# A nanobody against a DUF2442 domain-containing protein

The starting design is a 123-residue nanobody that rests its three binding loops on the helices and loops of a DUF2442 domain-containing protein from Gammaproteobacteria. All structures and outcomes here come from a structural model, so they are plausible predictions that no experiment has checked.

The target, possibly one domain of the full protein: MNTPIDLKLDGKTVARITACSYETPWATGKVEFEDQSLFKKLIAVTSMSSFDLEMDELGLEDDEEERIWNSKLGELGISWDDLKLDHDGRWAISPADSDSQPIFSPRFYESGFMDWRQ

The starting nanobody: QVQLQESGGGLVQAGGSLRLSCAASERIFIMSNLGWFRQAPGREREFLAQISTGGVLTYYAESVKDRTTISRDNAKNTVYLEMNNLNADDTGIYFCAAERPDGYGDPSDYRYWGQGTQVTVSS

Predicted complex (target, then binder):
Amino acid sequence: MNTPIDLKLDGKTVARITACSYETPWATGKVEFEDQSLFKKLIAVTSMSSFDLEMDELGLEDDEEERIWNSKLGELGISWDDLKLDHDGRWAISPADSDSQPIFSPRFYESGFMDWRQ
Amino acid sequence: QVQLQESGGGLVQAGGSLRLSCAASERIFIMSNLGWFRQAPGREREFLAQISTGGVLTYYAESVKDRTTISRDNAKNTVYLEMNNLNADDTGIYFCAAERPDGYGDPSDYRYWGQGTQVTVSS
Repeated sequence: MNTPIDLKLDGKTVARITACSYETPWATGKVEFEDQSLFKKLIAVTSMSSFDLEMDELGLEDDEEERIWNSKLGELGISWDDLKLDHDGRWAISPADSDSQPIFSPRFYESGFMDWRQ
Repeated sequence: QVQLQESGGGLVQAGGSLRLSCAASERIFIMSNLGWFRQAPGREREFLAQISTGGVLTYYAESVKDRTTISRDNAKNTVYLEMNNLNADDTGIYFCAAERPDGYGDPSDYRYWGQGTQVTVSS
């Protein structure tokens, strides 16, 4: 897949992807956003998903789990609606001379990289 | 508090249809792929269907895909299973389950389970 690639959210280009590599089922690329506020939010959503996986392994009682969950959400400064940003159907990539292709499970990192599934 | 709760089970005539609902907590519904399983007495739990967080990806067990539909209603935090042309082999307990969104889609990664609802198919 040739770079640079347009990264689209809800049909709108929000970033460009360079330096792609692929190791099944994941692709990885360096991502450049113009809107740094959006990028920071996406990093927080990724962090929340990782935290949720870690929390599951603790075997917490339901009320404690919900309290810790809400505390982490507040710490990251994101809302319940923000958590929907990584839902499938919203994300696509568009190489310069190709049609848009849906992508799944996008994850965003402070390193300036992202990974996703095709 | 209840994280997943199934409803809609009961007695169904052979050749009839099954329509089940599963109410999920908002956290689980937003964060999870949702699926349906069933278990007949003395048998292993069997995967039936899965729907992704955005509802775009659906997966069905090959044995039931021609007569089964999974769907989700985001306004009600509810996932549904519809199965047509039932027969005696469809008798069992039907479970709603949730898998985290960054799983590889392996049914064994389901972490949250409902209590189950009994479906009995009579001839």

Residues are numbered sequentially along each chain, without an antibody numbering scheme. In the binder's CDR1, Arg27 forms salt bridges with target Asp52 and Glu65, while Ile30 and Met31 lie against a patch that includes target Trp69, Trp80 and Leu83. CDR2 gathers hydrogen bonds around target Asp88, and CDR3 reaches target Asp56 and Arg117. Each step makes one or more swaps in the baseline, the best binder so far, and is compared with it.

## The target's Asp88 loop and Trp80

What happens when G54S adds a small side chain to CDR2? The calculation strongly disfavors it. Binder Gly54 makes a backbone hydrogen bond to target Asp88, but with serine the model finds no reliable placement for the nanobody, leaving no new contacts to inspect. The loop may need a backbone shape that glycine adopts most easily, and Gly54 stays.

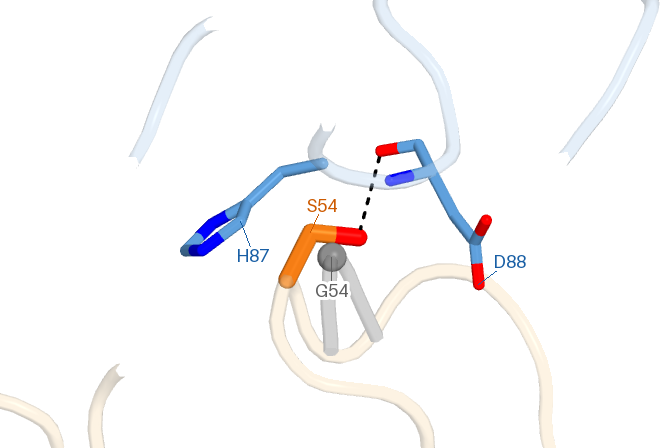
G54S beside target His87 and Asp88, with the old side chain in gray, the new one in orange and target residues in blue. Dashes in these pictures mark polar contacts in a single prediction; the text counts only contacts that most of the models share.

How does E26N, which trades a CDR1 acid for a shorter, neutral amide, compare? It is predicted to improve binding and enters the baseline. Both side chains lie against target Trp80, so the contacts do not explain the gain. One possibility is that shedding a negative charge suits a site so rich in acids.

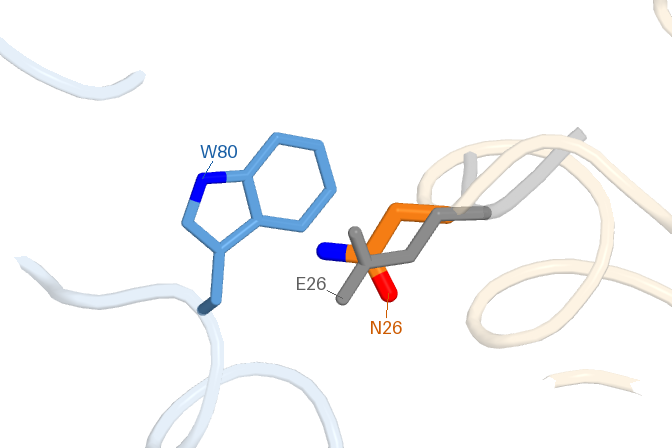
E26N next to target Trp80.

What comes of T58I+G103R+S108R, one swap in CDR2 and two in CDR3? The combination is superior by the score, and all three are carried forward. None of the new residues holds a lasting contact with the target, and the backbone hydrogen bond from binder Gly103 to target Arg117 disappears. Elsewhere, binder Asp102 gains a salt bridge with target Arg117, and binder Leu57 a backbone hydrogen bond to target Asp88. Loop adjustment or added positive charge could be responsible, but no single swap can take the credit.

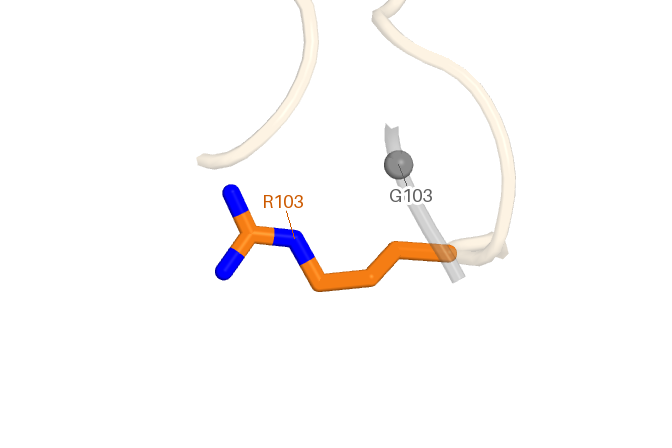
G103R, with the old binder laid onto the new pose and no target residue near enough to draw.

And if N26E restores the glutamate in this new setting? That is predicted to be harmful, so Asn26 remains. The contact with target Trp80 again survives. Binder Tyr104 now meets target Trp26, while binder Asp102 loses its salt bridge to target Arg117. Asparagine has beaten glutamate in two backgrounds, which suggests that charge or length matters here.

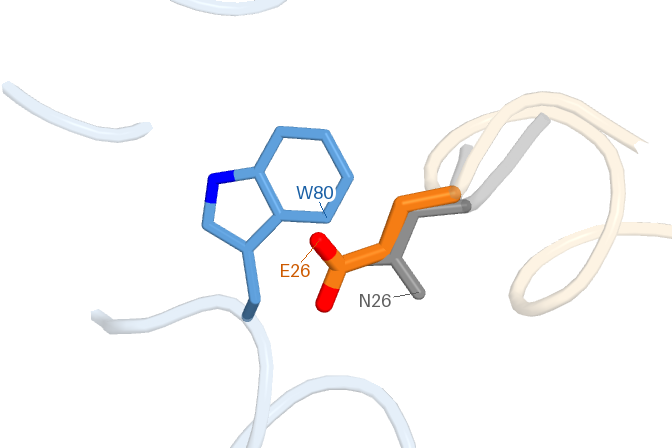
N26E alongside target Trp80.

## The acidic helices and CDR3

Where does R27E+R100H+Y112V, spanning CDR1 and CDR3, leave the design? It is far inferior by the score and is dropped. In the baseline, binder Arg27 pairs with target Asp52, Glu65 and Glu66 and leans on target Trp69 and Trp80. Binder Arg100 pairs with target Asp56, and binder Tyr112 hydrogen-bonds to target Glu65. After the swaps, the model cannot place the nanobody with confidence. Putting an acid among acids is a likely cause, though this step cannot separate the three effects.

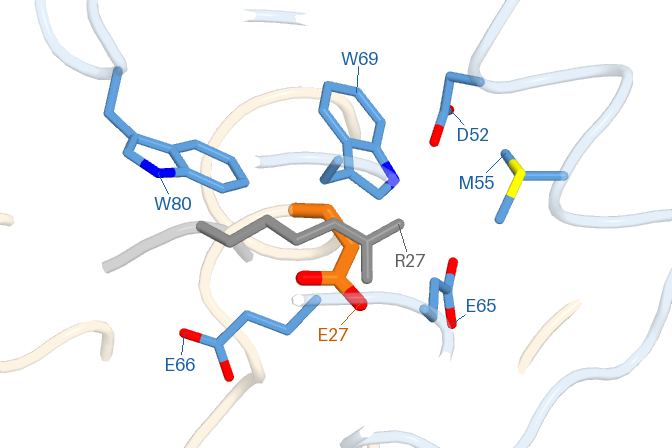
R27E among target Asp52, Met55, Glu65, Glu66, Trp69 and Trp80.

What does Y104P do by placing a rigid proline in CDR3? It is predicted to be harmless but brings no gain, so the baseline keeps tyrosine. Neither residue steadily touches the target, which may explain the tolerance. Binder Arg100 changes its salt-bridge partner from target Asp56 to target Asp86, apparently an even trade.

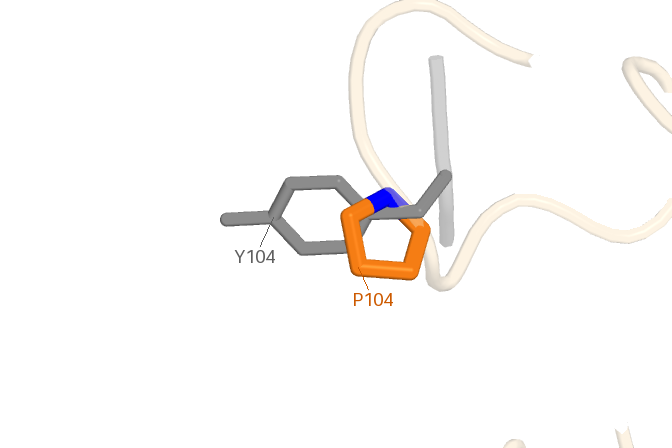
Y104P, with no target residue close enough to be shown.

How about G105S, one position along? The calculation is indifferent, and glycine stays. Neither the old nor the new residue engages the target. Binder Arg100 makes the same change of partner, and the bridge from binder Asp102 to target Arg117 is lost. That bridge therefore seems dispensable, a reason for caution about crediting it with the earlier gain.

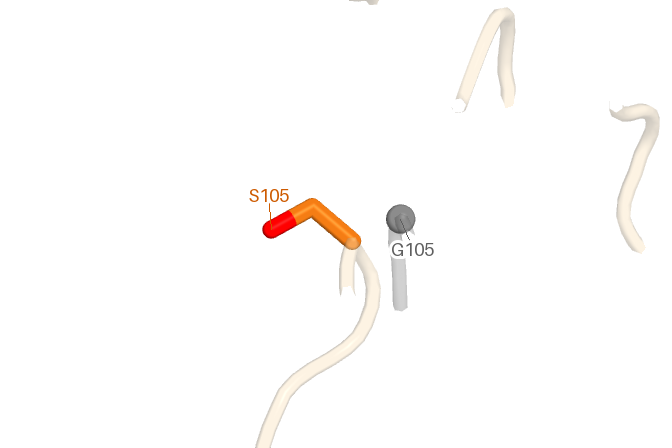
G105S, with no target residue within drawing distance.

## CDR1 and the surface around target Asp52

What follows from I30F+L57I+D102N, a swap in each loop? The set is predicted to impair binding severely and is discarded. Binder Phe30 keeps isoleucine's contacts with target Trp80, Lys84 and His87 but loses target Leu83. Binder Ile57 still meets target Phe104, without the backbone hydrogen bond to target Asp88. Binder Asn102 gives up the bridge to target Arg117 and only grazes target Ser105, and binder Arg27 parts from target Glu66. The losses may add up, but the blame cannot be assigned to one swap.

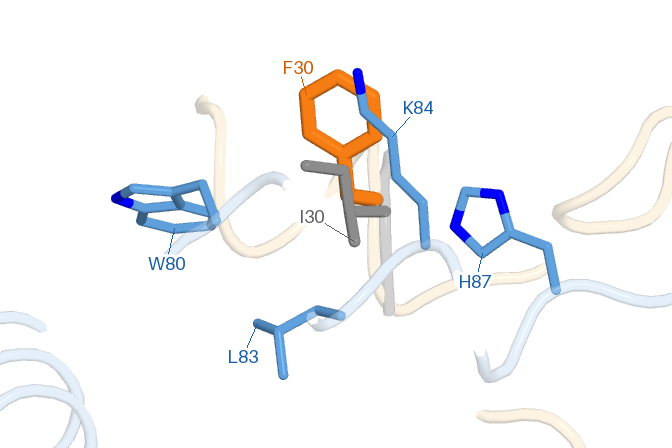
I30F with target Trp80, Leu83, Lys84 and His87.

What if S32R puts a long, positive side chain into CDR1? The calculation favors it, and it joins the baseline. Serine has no stable partner on the target, whereas arginine forms salt bridges with target Asp52 and Asp56 and hydrogen-bonds to the backbone of that same Asp52. Binder Arg100 also gains a bridge to target Glu57. Arginine appears to supply both the reach and the charge that this acidic helix can use.

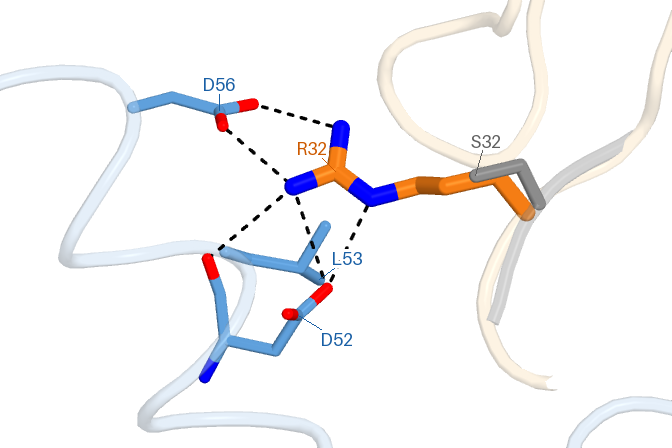
S32R facing target Asp52, Leu53 and Asp56.

Next door, how does M31L fare as an exchange of one hydrophobic residue for another? It is inferior by the score, and methionine is retained. Leucine touches the same target residues, Asp52, Trp69 and Leu83, but binder Arg32 loses its hydrogen bond to the target backbone. A branched side chain may fit this spot less well than flexible methionine and so disturb its neighbor.

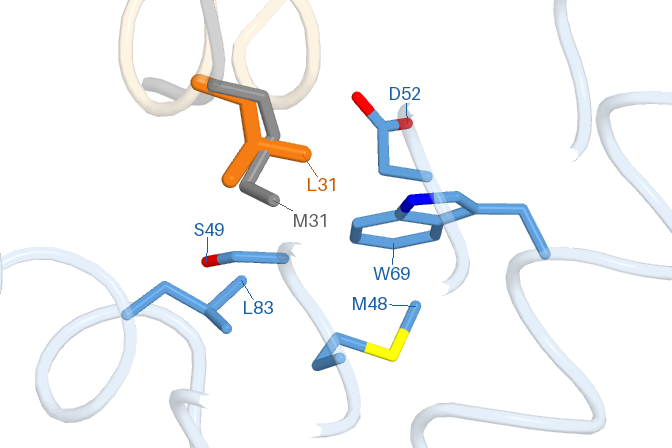
M31L amid target Met48, Ser49, Asp52, Trp69 and Leu83.

What is the effect of an aromatic ring at position 32, through R32Y? It is predicted to be very harmful, so Arg32 stays. Tyrosine lies against target Asp52 and hydrogen-bonds to it, but cannot replace the salt bridges. The whole nanobody shifts: binder Arg100 moves from target Glu57 to target Asp52, binder Arg27 loses target Glu66, and binder Pro101 leaves target Leu53. Bulk and a hydrogen bond seem a poor substitute for positive charge.

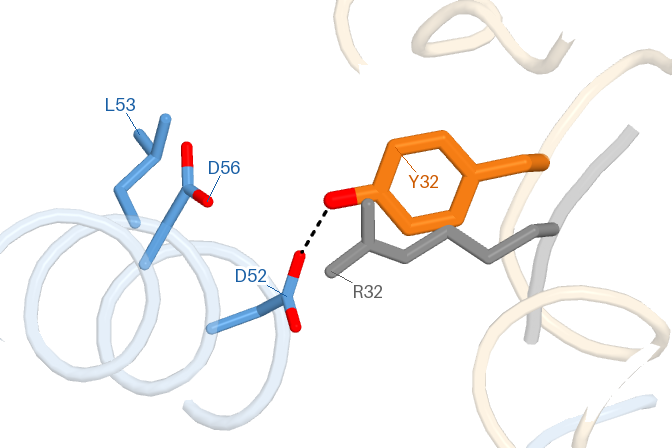
R32Y beside target Asp52, Leu53 and Asp56.

And a ring at position 31, with M31F? The calculation heavily disfavors it, leaving the baseline unchanged. Phenylalanine keeps target Trp69 and Leu83 and reaches target Met48 and Asp86, but leaves target Asp52. Binder Arg32 again loses its bond to the target backbone, binder Ile30 loses target Lys84, and binder Arg111 loses its bridge to target Glu65, although binder Tyr104 gains target Trp26. Together with the leucine result, this suggests that a slender, flexible chain best lets the surrounding contacts form.

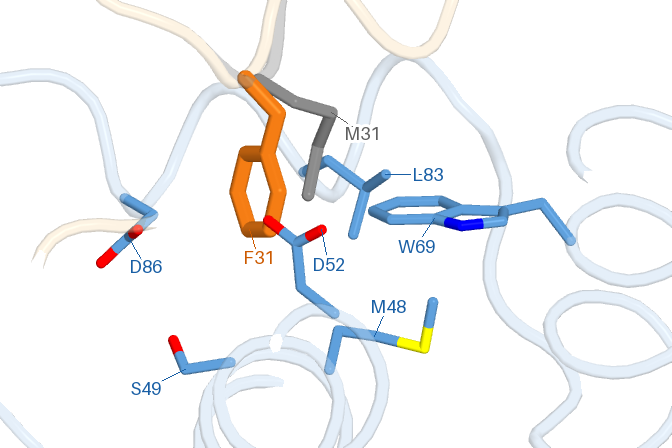
M31F surrounded by target Met48, Ser49, Asp52, Trp69, Leu83 and Asp86.

## CDR2 along target His87 and Asp88

What changes when T53Q lengthens a polar side chain in CDR2? Predicted binding is about the same, and threonine is kept. Glutamine still rests on target His87 but lacks threonine's backbone and side-chain hydrogen bonds to target Asp88. The contacts do not show why this costs so little; perhaps the rest of CDR2 holds that aspartate well enough.

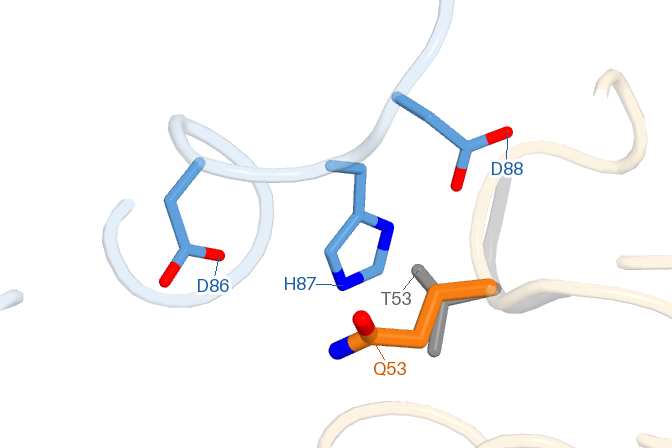
T53Q near target Asp86, His87 and Asp88.

How does the design respond to L57E, an acid in place of a hydrophobic residue? The two are level by the score, so Leu57 remains. Glutamate preserves the contact with target Phe104, adding a salt bridge to target Arg117 and a backbone hydrogen bond to target Asp88. It also brings its negative charge near that aspartate, to which binder Thr53 loses its hydrogen bonds. The gains and costs plausibly cancel.

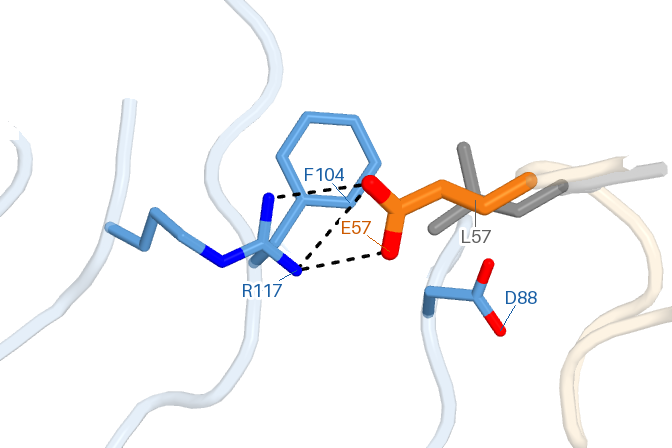
L57E with target Asp88, Phe104 and Arg117.

What about G54R, which places a positive side chain in this loop? It is predicted to impair binding sharply and is not adopted. Arginine keeps the backbone hydrogen bond to target Asp88 and lies against target His87, Asp88 and Arg90, the last of which carries a like charge. Binder Tyr112 gains a hydrogen bond to target Asp56, while binder Asp102 loses target Arg117. Repulsion may contribute, but neutral serine also fares very badly, so the simpler inference is that this position needs glycine's small size or backbone freedom.

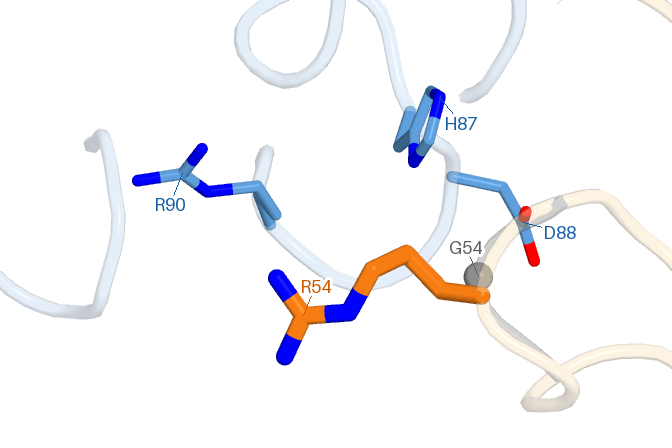
G54R against target His87, Asp88 and Arg90.

## The whole interface

The best design carries E26N+S32R+T58I+G103R+S108R. It is far superior to the start by the score, and its interface is modelled with confidence.

Its sequence: QVQLQESGGGLVQAGGSLRLSCAASNRIFIMRNLGWFRQAPGREREFLAQISTGGVLIYYAESVKDRTTISRDNAKNTVYLEMNNLNADDTGIYFCAAERPDRYGDPRDYRYWGQGTQVTVSS

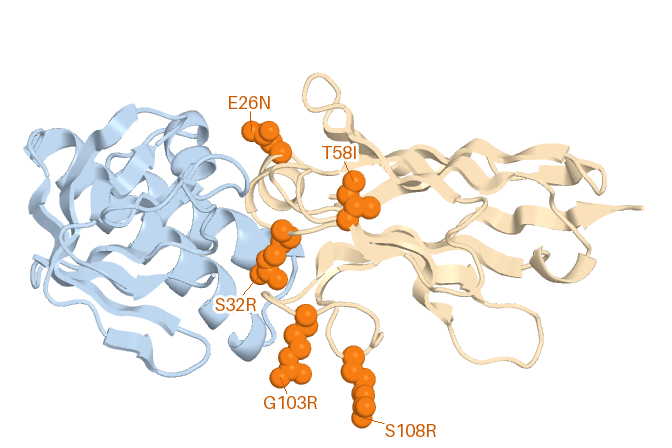
The final complex, with the target in pale blue, the binder in pale orange and the side chains that differ from the start as orange spheres.

So what does this target want from a binder? The predictions favor positive charge facing its acidic helices: binder Arg27 against target Asp52, Glu65 and Glu66, and binder Arg32 against target Asp52 and Asp56, supported by binder Arg100 and Arg111. Of these, only Arg32 is tested alone. On the target's Trp69, Trp80 and Leu83 patch, they favor flexible Met31 in the binder, with Ile30 beside it and neutral Asn26 preferred to glutamate. Around target Asp88, they favor a hydrogen-bonding CDR2 that keeps Gly54.

Binder positions 53, 57, 104 and 105 tolerate the single swaps tried, without benefit. The predictions argue against a side chain at binder position 54, a branched or aromatic residue at 31, and swaps that strip positive charge from the face that meets the acidic helices.